# Changes at the interface of a minibinder for a coffee germin-like protein

## Sequences and site

Target, a germin-like protein from Coffea arabica: MNLNDYPCKNPSDATSDDFCYKGFMNDNKVFNIYGLSISQATANNFPGLNSLGISMIQAELLKGGVVRPHTHPRASELVVCTKGRILVGFVTTDSVFLYKILKPKMVFVIPQAMLHMVINVGKGNALLYAKLQQSKSRSLFNSTPSVPDAA

Starting minibinder, 69 residues: DDDDDFDDEDIFFIEIIFKPFLKVVLKKSSSSSKSKIDKIIQKFRKQIKYYDKNDNDDDDDDVFVLILN

Backbone model:
Amino acid sequence: MNLNDYPCKNPSDATSDDFCYKGFMNDNKVFNIYGLSISQATANNFPGLNSLGISMIQAELLKGGVVRPHTHPRASELVVCTKGRILVGFVTTDSVFLYKILKPKMVFVIPQAMLHMVINVGKGNALLYAKLQQSKSRSLFNSTPSVPDAA
Amino acid sequence: DDDDDFDDEDIFFIEIIFKPFLKVVLKKSSSSSKSKIDKIIQKFRKQIKYYDKNDNDDDDDDVFVLILN
């Protein structure tokens, strides 16, 4: 009789592997036309994150590589640089672009929904990790037909 | 001489990424947006060039700021 055959919902069936993500150890990165390779740890591929409202991103940028301007409408973001030199910035509601150039071990916070971007301003590859945390902001329910789609 | 540190990647970033970004943020329908965008890019380039040349990262307690309006 196998000793490790746990039921999925039983707390005694949890193992350390359920809470350890190995996907960032990949050496076969594919870079897009912006010089960016992204890998994500989300509840879809990291079950230990289920229902925690957090996720993590690994991004590697070739020289001059860019994470194009974008938002996370329901999340705030902490970005840590671990290799190279990256520019990270966001636009405030008052139309001010706040930015810093991050070296390894520097961290930058991007408030929820702020339009932001990243560029590798170093002479070689850059590596960053980002934690996204879902905020408690109002949710629009798709099952609520009276909610305006506000274009 | 101010442009010595910009190469093809920097030109790509400025023209393909940053300029369109500024146009969206500044509501480019304003007739003065093009001149304003060029001035903002010029200021941004100076801030980046200064940051790189003076390389005093540990002492920089100011967030670099670019007013877009």
């Amino acid at each position: 009789m196998n000793l490790n055959d746990y039921p999925c919902k039983n707390p005694s069936d949890a193992t350390s592997d359920d809470f350890c993500y190995k996907g960032f150890m990949n050496d076969n990165k594919v870079f897009n036309i912006y010089g960016l390779s992204i890998s994500q740890a989300t509840a879809n591929n990291f079950p230990g994150l289920n229902s925690l409202g957090i996720s993590m991103i690994q991004a590697e940028l070739l020289k001059g590589g860019v994470v194009r301007p974008h938002t996370h409408p329901r999340a705030s973001e902490l970005v840590v640089c671990t290799k190279g030199r990256i520019l990270v910035g966001f636009v405030t509601t008052d139309s001010v672009f706040l930015y810093k150039i991050l070296k390894p071990k520097m961290v930058f916070v991007i408030p929820q929904a702020m339009l932001h971007m990243v560029i590798n301003v170093g002479k070689g590859n850059a590596l960053l990790y980002a934690k996204l945390q879902q905020s408690k902001s109002r949710s629009l329910f798709n099952s609520t037909p009276s909610v305006p789609d506000a274009a | 001489d101010d442009d010595d540190d910009f190469d093809d990647e920097d030109i790509f970033f400025i023209e393909i990424i940053f300029k369109p970004f500024l146009k969206v943020v500044l509501k480019k329908s304003s007739s003065s947006s093009k001149s304003k965008i060029d001035k903002i890019i010029q200021k941004f380039r100076k801030q980046i060039k200064y940051y790189d040349k003076n390389d005093n990262d540990d002492d920089d307690d100011d967030v670099f700021v670019l007013i877009l309006n």

The site is a largely hydrophobic patch of target strands and neighbouring loops. Binder helix 1 lies across target V66, P69, V91 and M117, helix 2 covers L87, Y99 and I101, and the binder's strand pairs with the target backbone at F97 and Y99. All structures and outcomes here are computed predictions, unchecked by experiment.

Each step alters the parent sequence, the best design so far, and changes always refer to binder residues.

## The strand pairing and helix 1

Step 1. With Q47L, V65N and L68Y, predicted affinity falls. In the parent, Q47 hydrogen-bonds to target Y99, V65 touches L98, and L68 rests on V91, S95 and F97. Leucine cannot make that hydrogen bond, asparagine is polar and tyrosine is bulkier. Any could contribute, but the variant has no reliable placement to inspect.

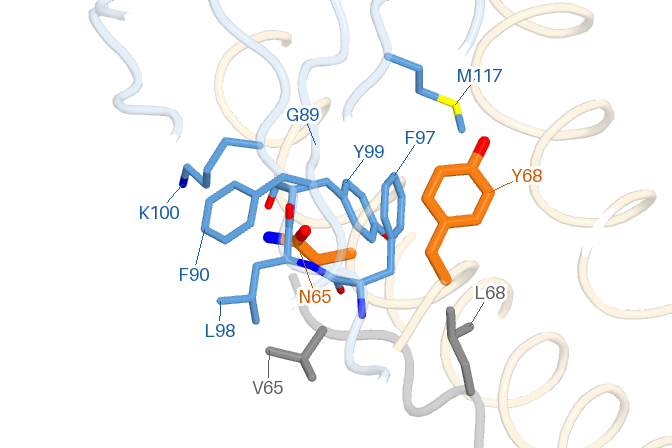
L68Y and V65N overlaid on the parent pose near target F97, L98 and Y99, with old side chains gray, new ones orange and target residues blue. In every panel, a dashed line is a polar contact in that particular model; the discussion ignores those that don't recur across predictions.

Step 2. Modelled binding after F18E, D57Q and V63D deteriorates, and the binding mode becomes uncertain. Binder F18 lies against target M117, V63 grazes Y99, and D57 has no stable partner. Placing charges beside these methionine and aromatic side chains is a plausible cost.

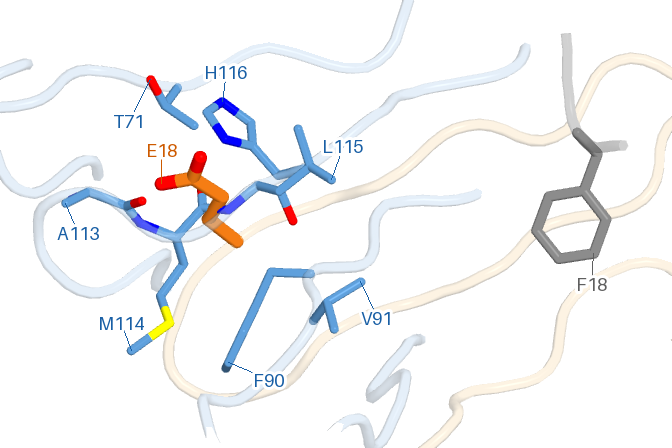
F18E overlaid on the parent pose near target V91, L115 and H116.

Step 3. The F18V, D57A and D58G variant is predicted to bind about as well as the parent, which is retained. The binder sits differently, with V18 meeting target I119 and V121 where F18 met M117. Positions 57 and 58 stay clear of the target. A smaller hydrophobic residue at 18 thus seems tolerable, in another pose.

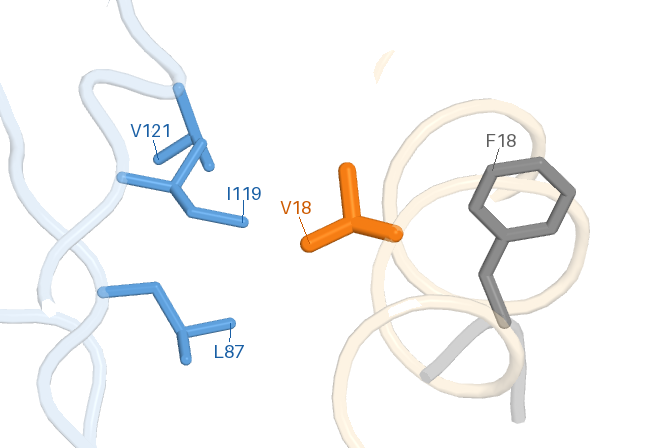
F18V near target L87, I119 and V121, with the old binder overlaid on the new pose.

## Helix 2 and neighbouring positions

Step 4. When I48V, D58N and I67Y are applied, contact with the target is expected to weaken. Binder I48 sits against target L87 and Y99, and the shorter valine may leave a gap. Tyrosine also adds bulk where I67 only brushes S95 and V96. The variant docks too uncertainly to separate these effects.

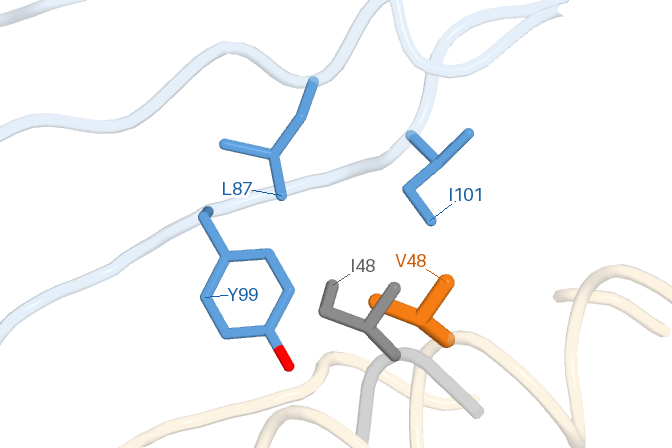
I48V beside target L87, Y99 and I101.

Step 5. In the I14Y and K49L variant, predicted recognition of the target is poorer, with no well-defined complex. Neither original residue consistently touches the target, so the contacts do not explain the result.

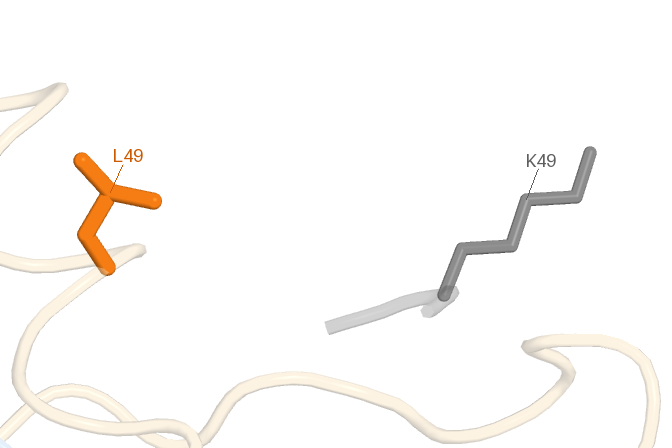
K49L overlaid on the parent pose, with no target residue close enough to be drawn.

Step 6. With F44Y and D57R, computed affinity drops and the placement is unresolved. Binder F44 nestles against target L87 and Y99, where an added hydroxyl may be hard to accommodate. The charge reversal at 57 lies away from the contacts but cannot be excluded.

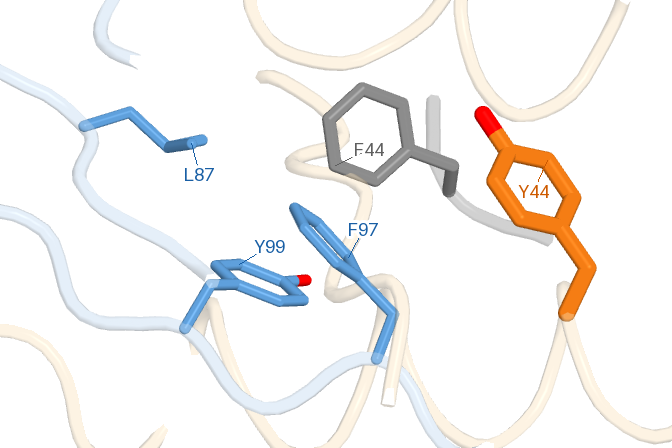
F44Y overlaid on the parent pose near target L87, F97 and Y99.

## Helix 1 and the region facing F97 and Y99

Step 7. Predicted binding after I17E, D52T and V63I worsens, leaving no dependable pose. Binder I17 contacts target Y34, V66, R68 and P69, whereas D52 only skims I101 and V63 skims Y99. Glutamate might complement R68, but the loss of nonpolar packing probably matters more.

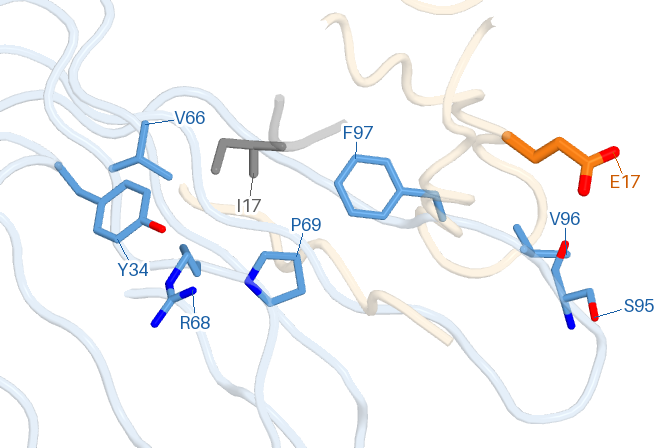
I17E overlaid on the parent pose near target Y34, V66, R68 and P69.

Step 8. The E9D, F21N, D52G and V63A variant is modelled as a weaker binder, without a settled position. Binder F21 fills a hydrophobic surface formed by target P69, V91, F97, L115 and M117, which a small amide would cover poorly. Glycine may also loosen helix 2, while the changes at 9 and 63 shorten side chains near target G64 and Y99.

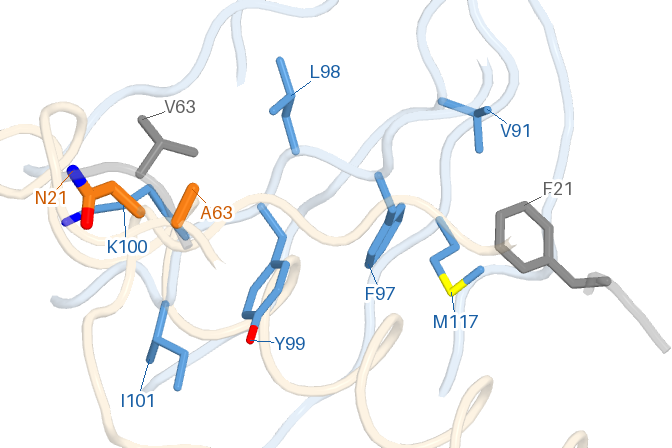
F21N and V63A overlaid on the parent pose near target V91, F97, Y99 and M117.

Step 9. When V65S and L66I are applied, binding is expected to weaken. Binder V65 touches target L98, and L66 meets F97 through both backbone and side chain. Serine offers less nonpolar surface and isoleucine branches closer to the backbone. Either may disturb the pairing, though the predicted complex is too uncertain to tell.

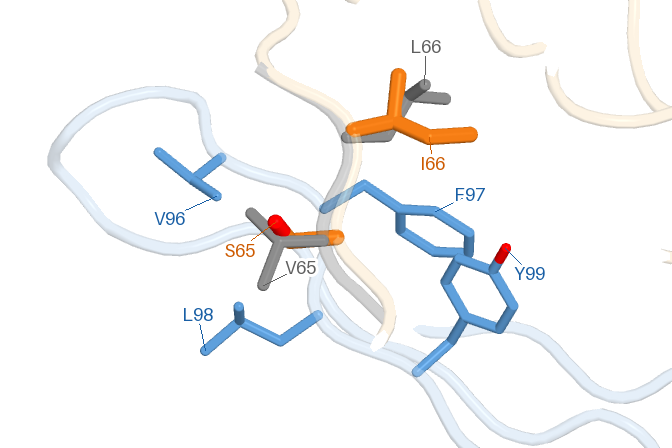
L66I and V65S beside target V96, F97, L98 and Y99.

Step 10. In the E9D and L66E variant, modelled recognition is poorer and the docking is ambiguous. Glutamate could preserve the backbone hydrogen bond at 66, but it replaces leucine with a charge against the ring of target F97. That seems a likelier cost than shortening E9 beside target G64.

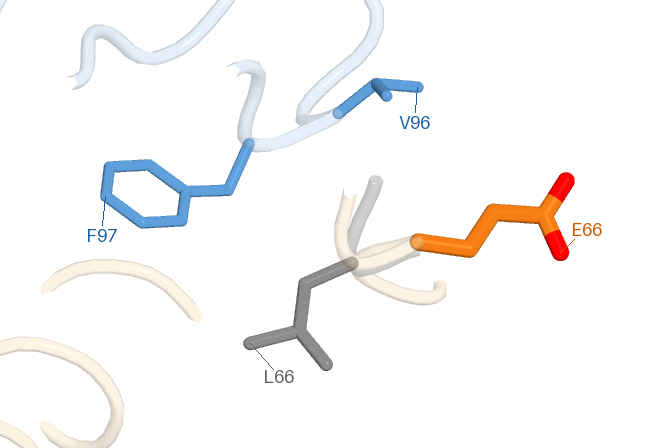
L66E beside target V96 and F97.

Step 11. With I48F and V63D, predicted affinity falls and no clear pose emerges. Phenylalanine may crowd target L87 and Y99, and aspartate again brings charge near Y99. Both smaller and larger residues at 48 accompany losses, which suggests a close fit, although neither is tested alone.

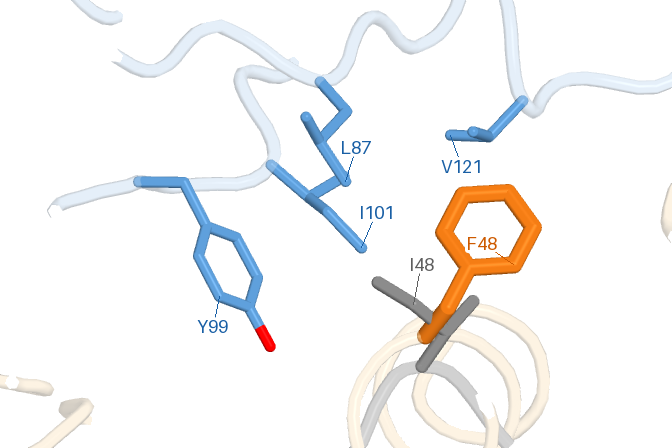
I48F overlaid on the parent pose near target L87, Y99 and I101.

Step 12. Computed binding after F12N, P20E, D57E and D60S improves greatly, and this variant becomes the parent sequence. Binder F12 gives up its contact with target Y34 and D60 its salt bridge with K100. None of the new side chains steadily touches the target.

The interface shifts instead. Binder F6 now lies against target R85 and I101, and D4 forms a backbone hydrogen bond with R85, while I17 leaves Y34 and both F13 and F18 leave M117. Proline interrupts helical hydrogen bonding, so its removal may let helix 1 seat better, but no change is isolated.

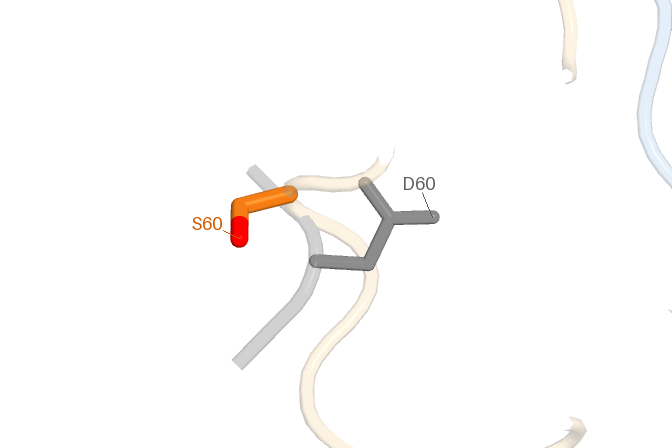
D60S with the old binder overlaid on the new pose and no target residue close enough to be drawn.

Step 13. The I14V, I17K, F44V and F64W variant is predicted to bind far worse than the new parent and cannot be placed reliably. In that parent, I14 touches target V121, I17 touches V66 and I119, and F44 touches L87 and Y99. F64 pairs with the Y99 backbone and lies against K100. Shrinking 14 and 44, charging 17 and enlarging 64 probably disrupt packing across the site.

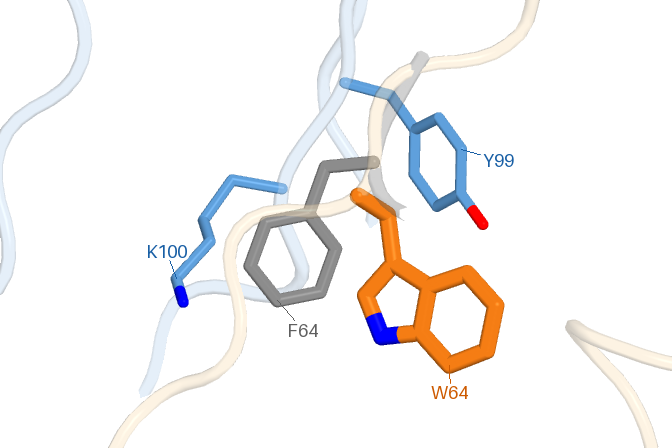
F64W beside target Y99 and K100.

## Helix 1 and the rim of the site

Step 14. When D3P, F21L and I67D are applied, binding is expected to strengthen, and all three are carried forward. L21 keeps the contacts of F21 with target P69, V91, F97, L115 and M117, losing H116. Taken with step 8, this suggests that hydrophobicity matters more here than an aromatic ring. Positions 3 and 67 still only graze target K123 and S95.

Elsewhere, binder E20 gains a salt bridge with target R68, F13 reaches V66 and F18 returns to M117. These gains may outweigh the contacts lost between binder V24, F44 and L66 and target P69, L87 and F97, respectively.

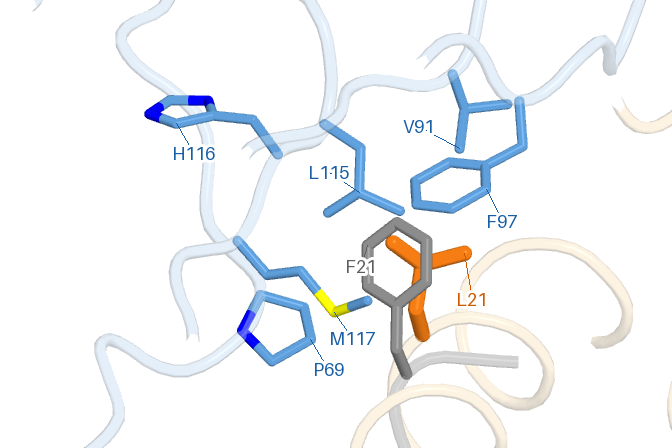
F21L among target P69, V91, F97, L115, H116 and M117.

Step 15. In the E9D and N54V variant, predicted recognition is better, making it the parent sequence. Neither position holds a steady target contact before or after, so the effect is presumably indirect. Binder D55 switches its salt bridge from target R85 to K100, Y51 gains Y99 and L66 regains F97, while F6 leaves R85 and L21 leaves L115. E9D also occurs in steps 8 and 10, which points to its companions as the likelier causes of those losses.

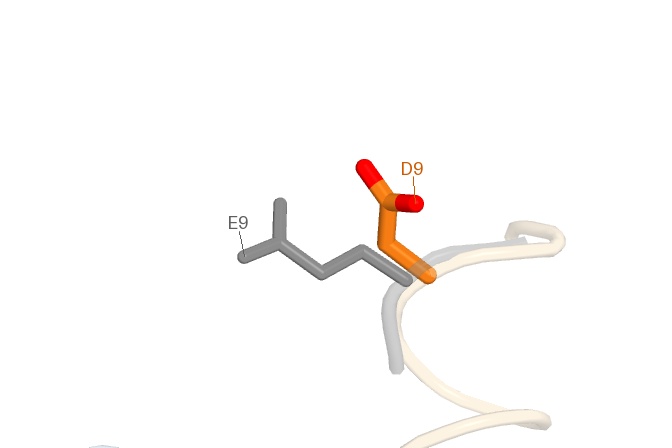
E9D, with no target residue close enough to be drawn.

Step 16. With I14Y and L66I, modelled affinity falls, and the parent is kept. Y14 still meets target I119 and V121, and I66 keeps its contacts with F97 while adding Y99. Binder F6 and L21 regain target R85 and L115, but F13 loses I119, F44 loses Y99 and the D55 salt bridge with K100 disappears. The new shapes may displace neighbouring packing. Both changes also occur in earlier losing variants, though never alone.

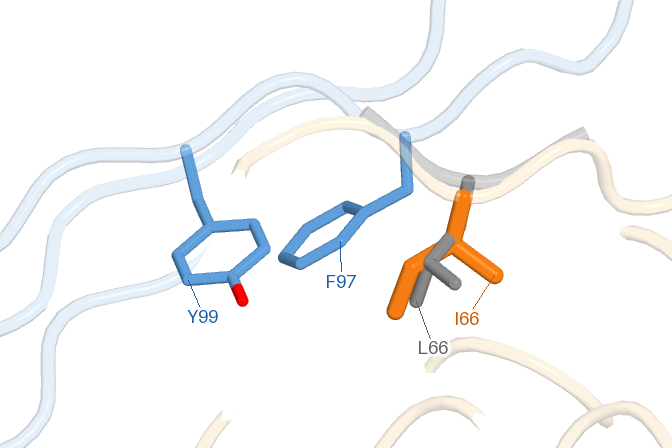
L66I beside target F97 and Y99.

## What the target asks of a binder

The best design comes from step 15. It carries D3P, E9D, F12N, P20E, F21L, N54V, D57E, D60S and I67D, has a confidently modelled interface and is predicted to bind far better than the start.

Final sequence: DDPDDFDDDDINFIEIIFKELLKVVLKKSSSSSKSKIDKIIQKFRKQIKYYDKVDNEDDSDDVFVLDLN

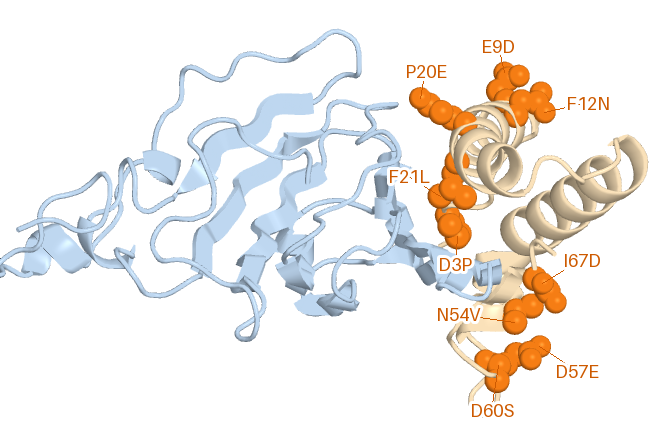
The final complex, with the target pale blue, the binder pale orange and side chains that differ from the start shown as orange spheres.

The predictions favor a hydrophobic face on helix 1, with binder F13, I14 and I17 around target I119, and F18 and L21 on F97 and M117. Nearby, binder F6 covers target I101 and V121. Target Y99 is enclosed by F44, Q47, I48 and Y51 of helix 2, with Q47 supplying a hydrogen bond. Binder F64, L66 and L68 pair with the target backbone at Y99, F97 and S95 and add nonpolar packing. Acidic residues suit the rim, where binder E20, D52 and D55 meet target R68, R85 and K100.

The predictions disfavor charged or polar replacements at binder positions 17, 18, 21, 65 and 66, and altered shapes at 14, 44, 48 and 66. They also lean against the starting proline in helix 1. Because every step combines changes, each of these preferences remains an inference.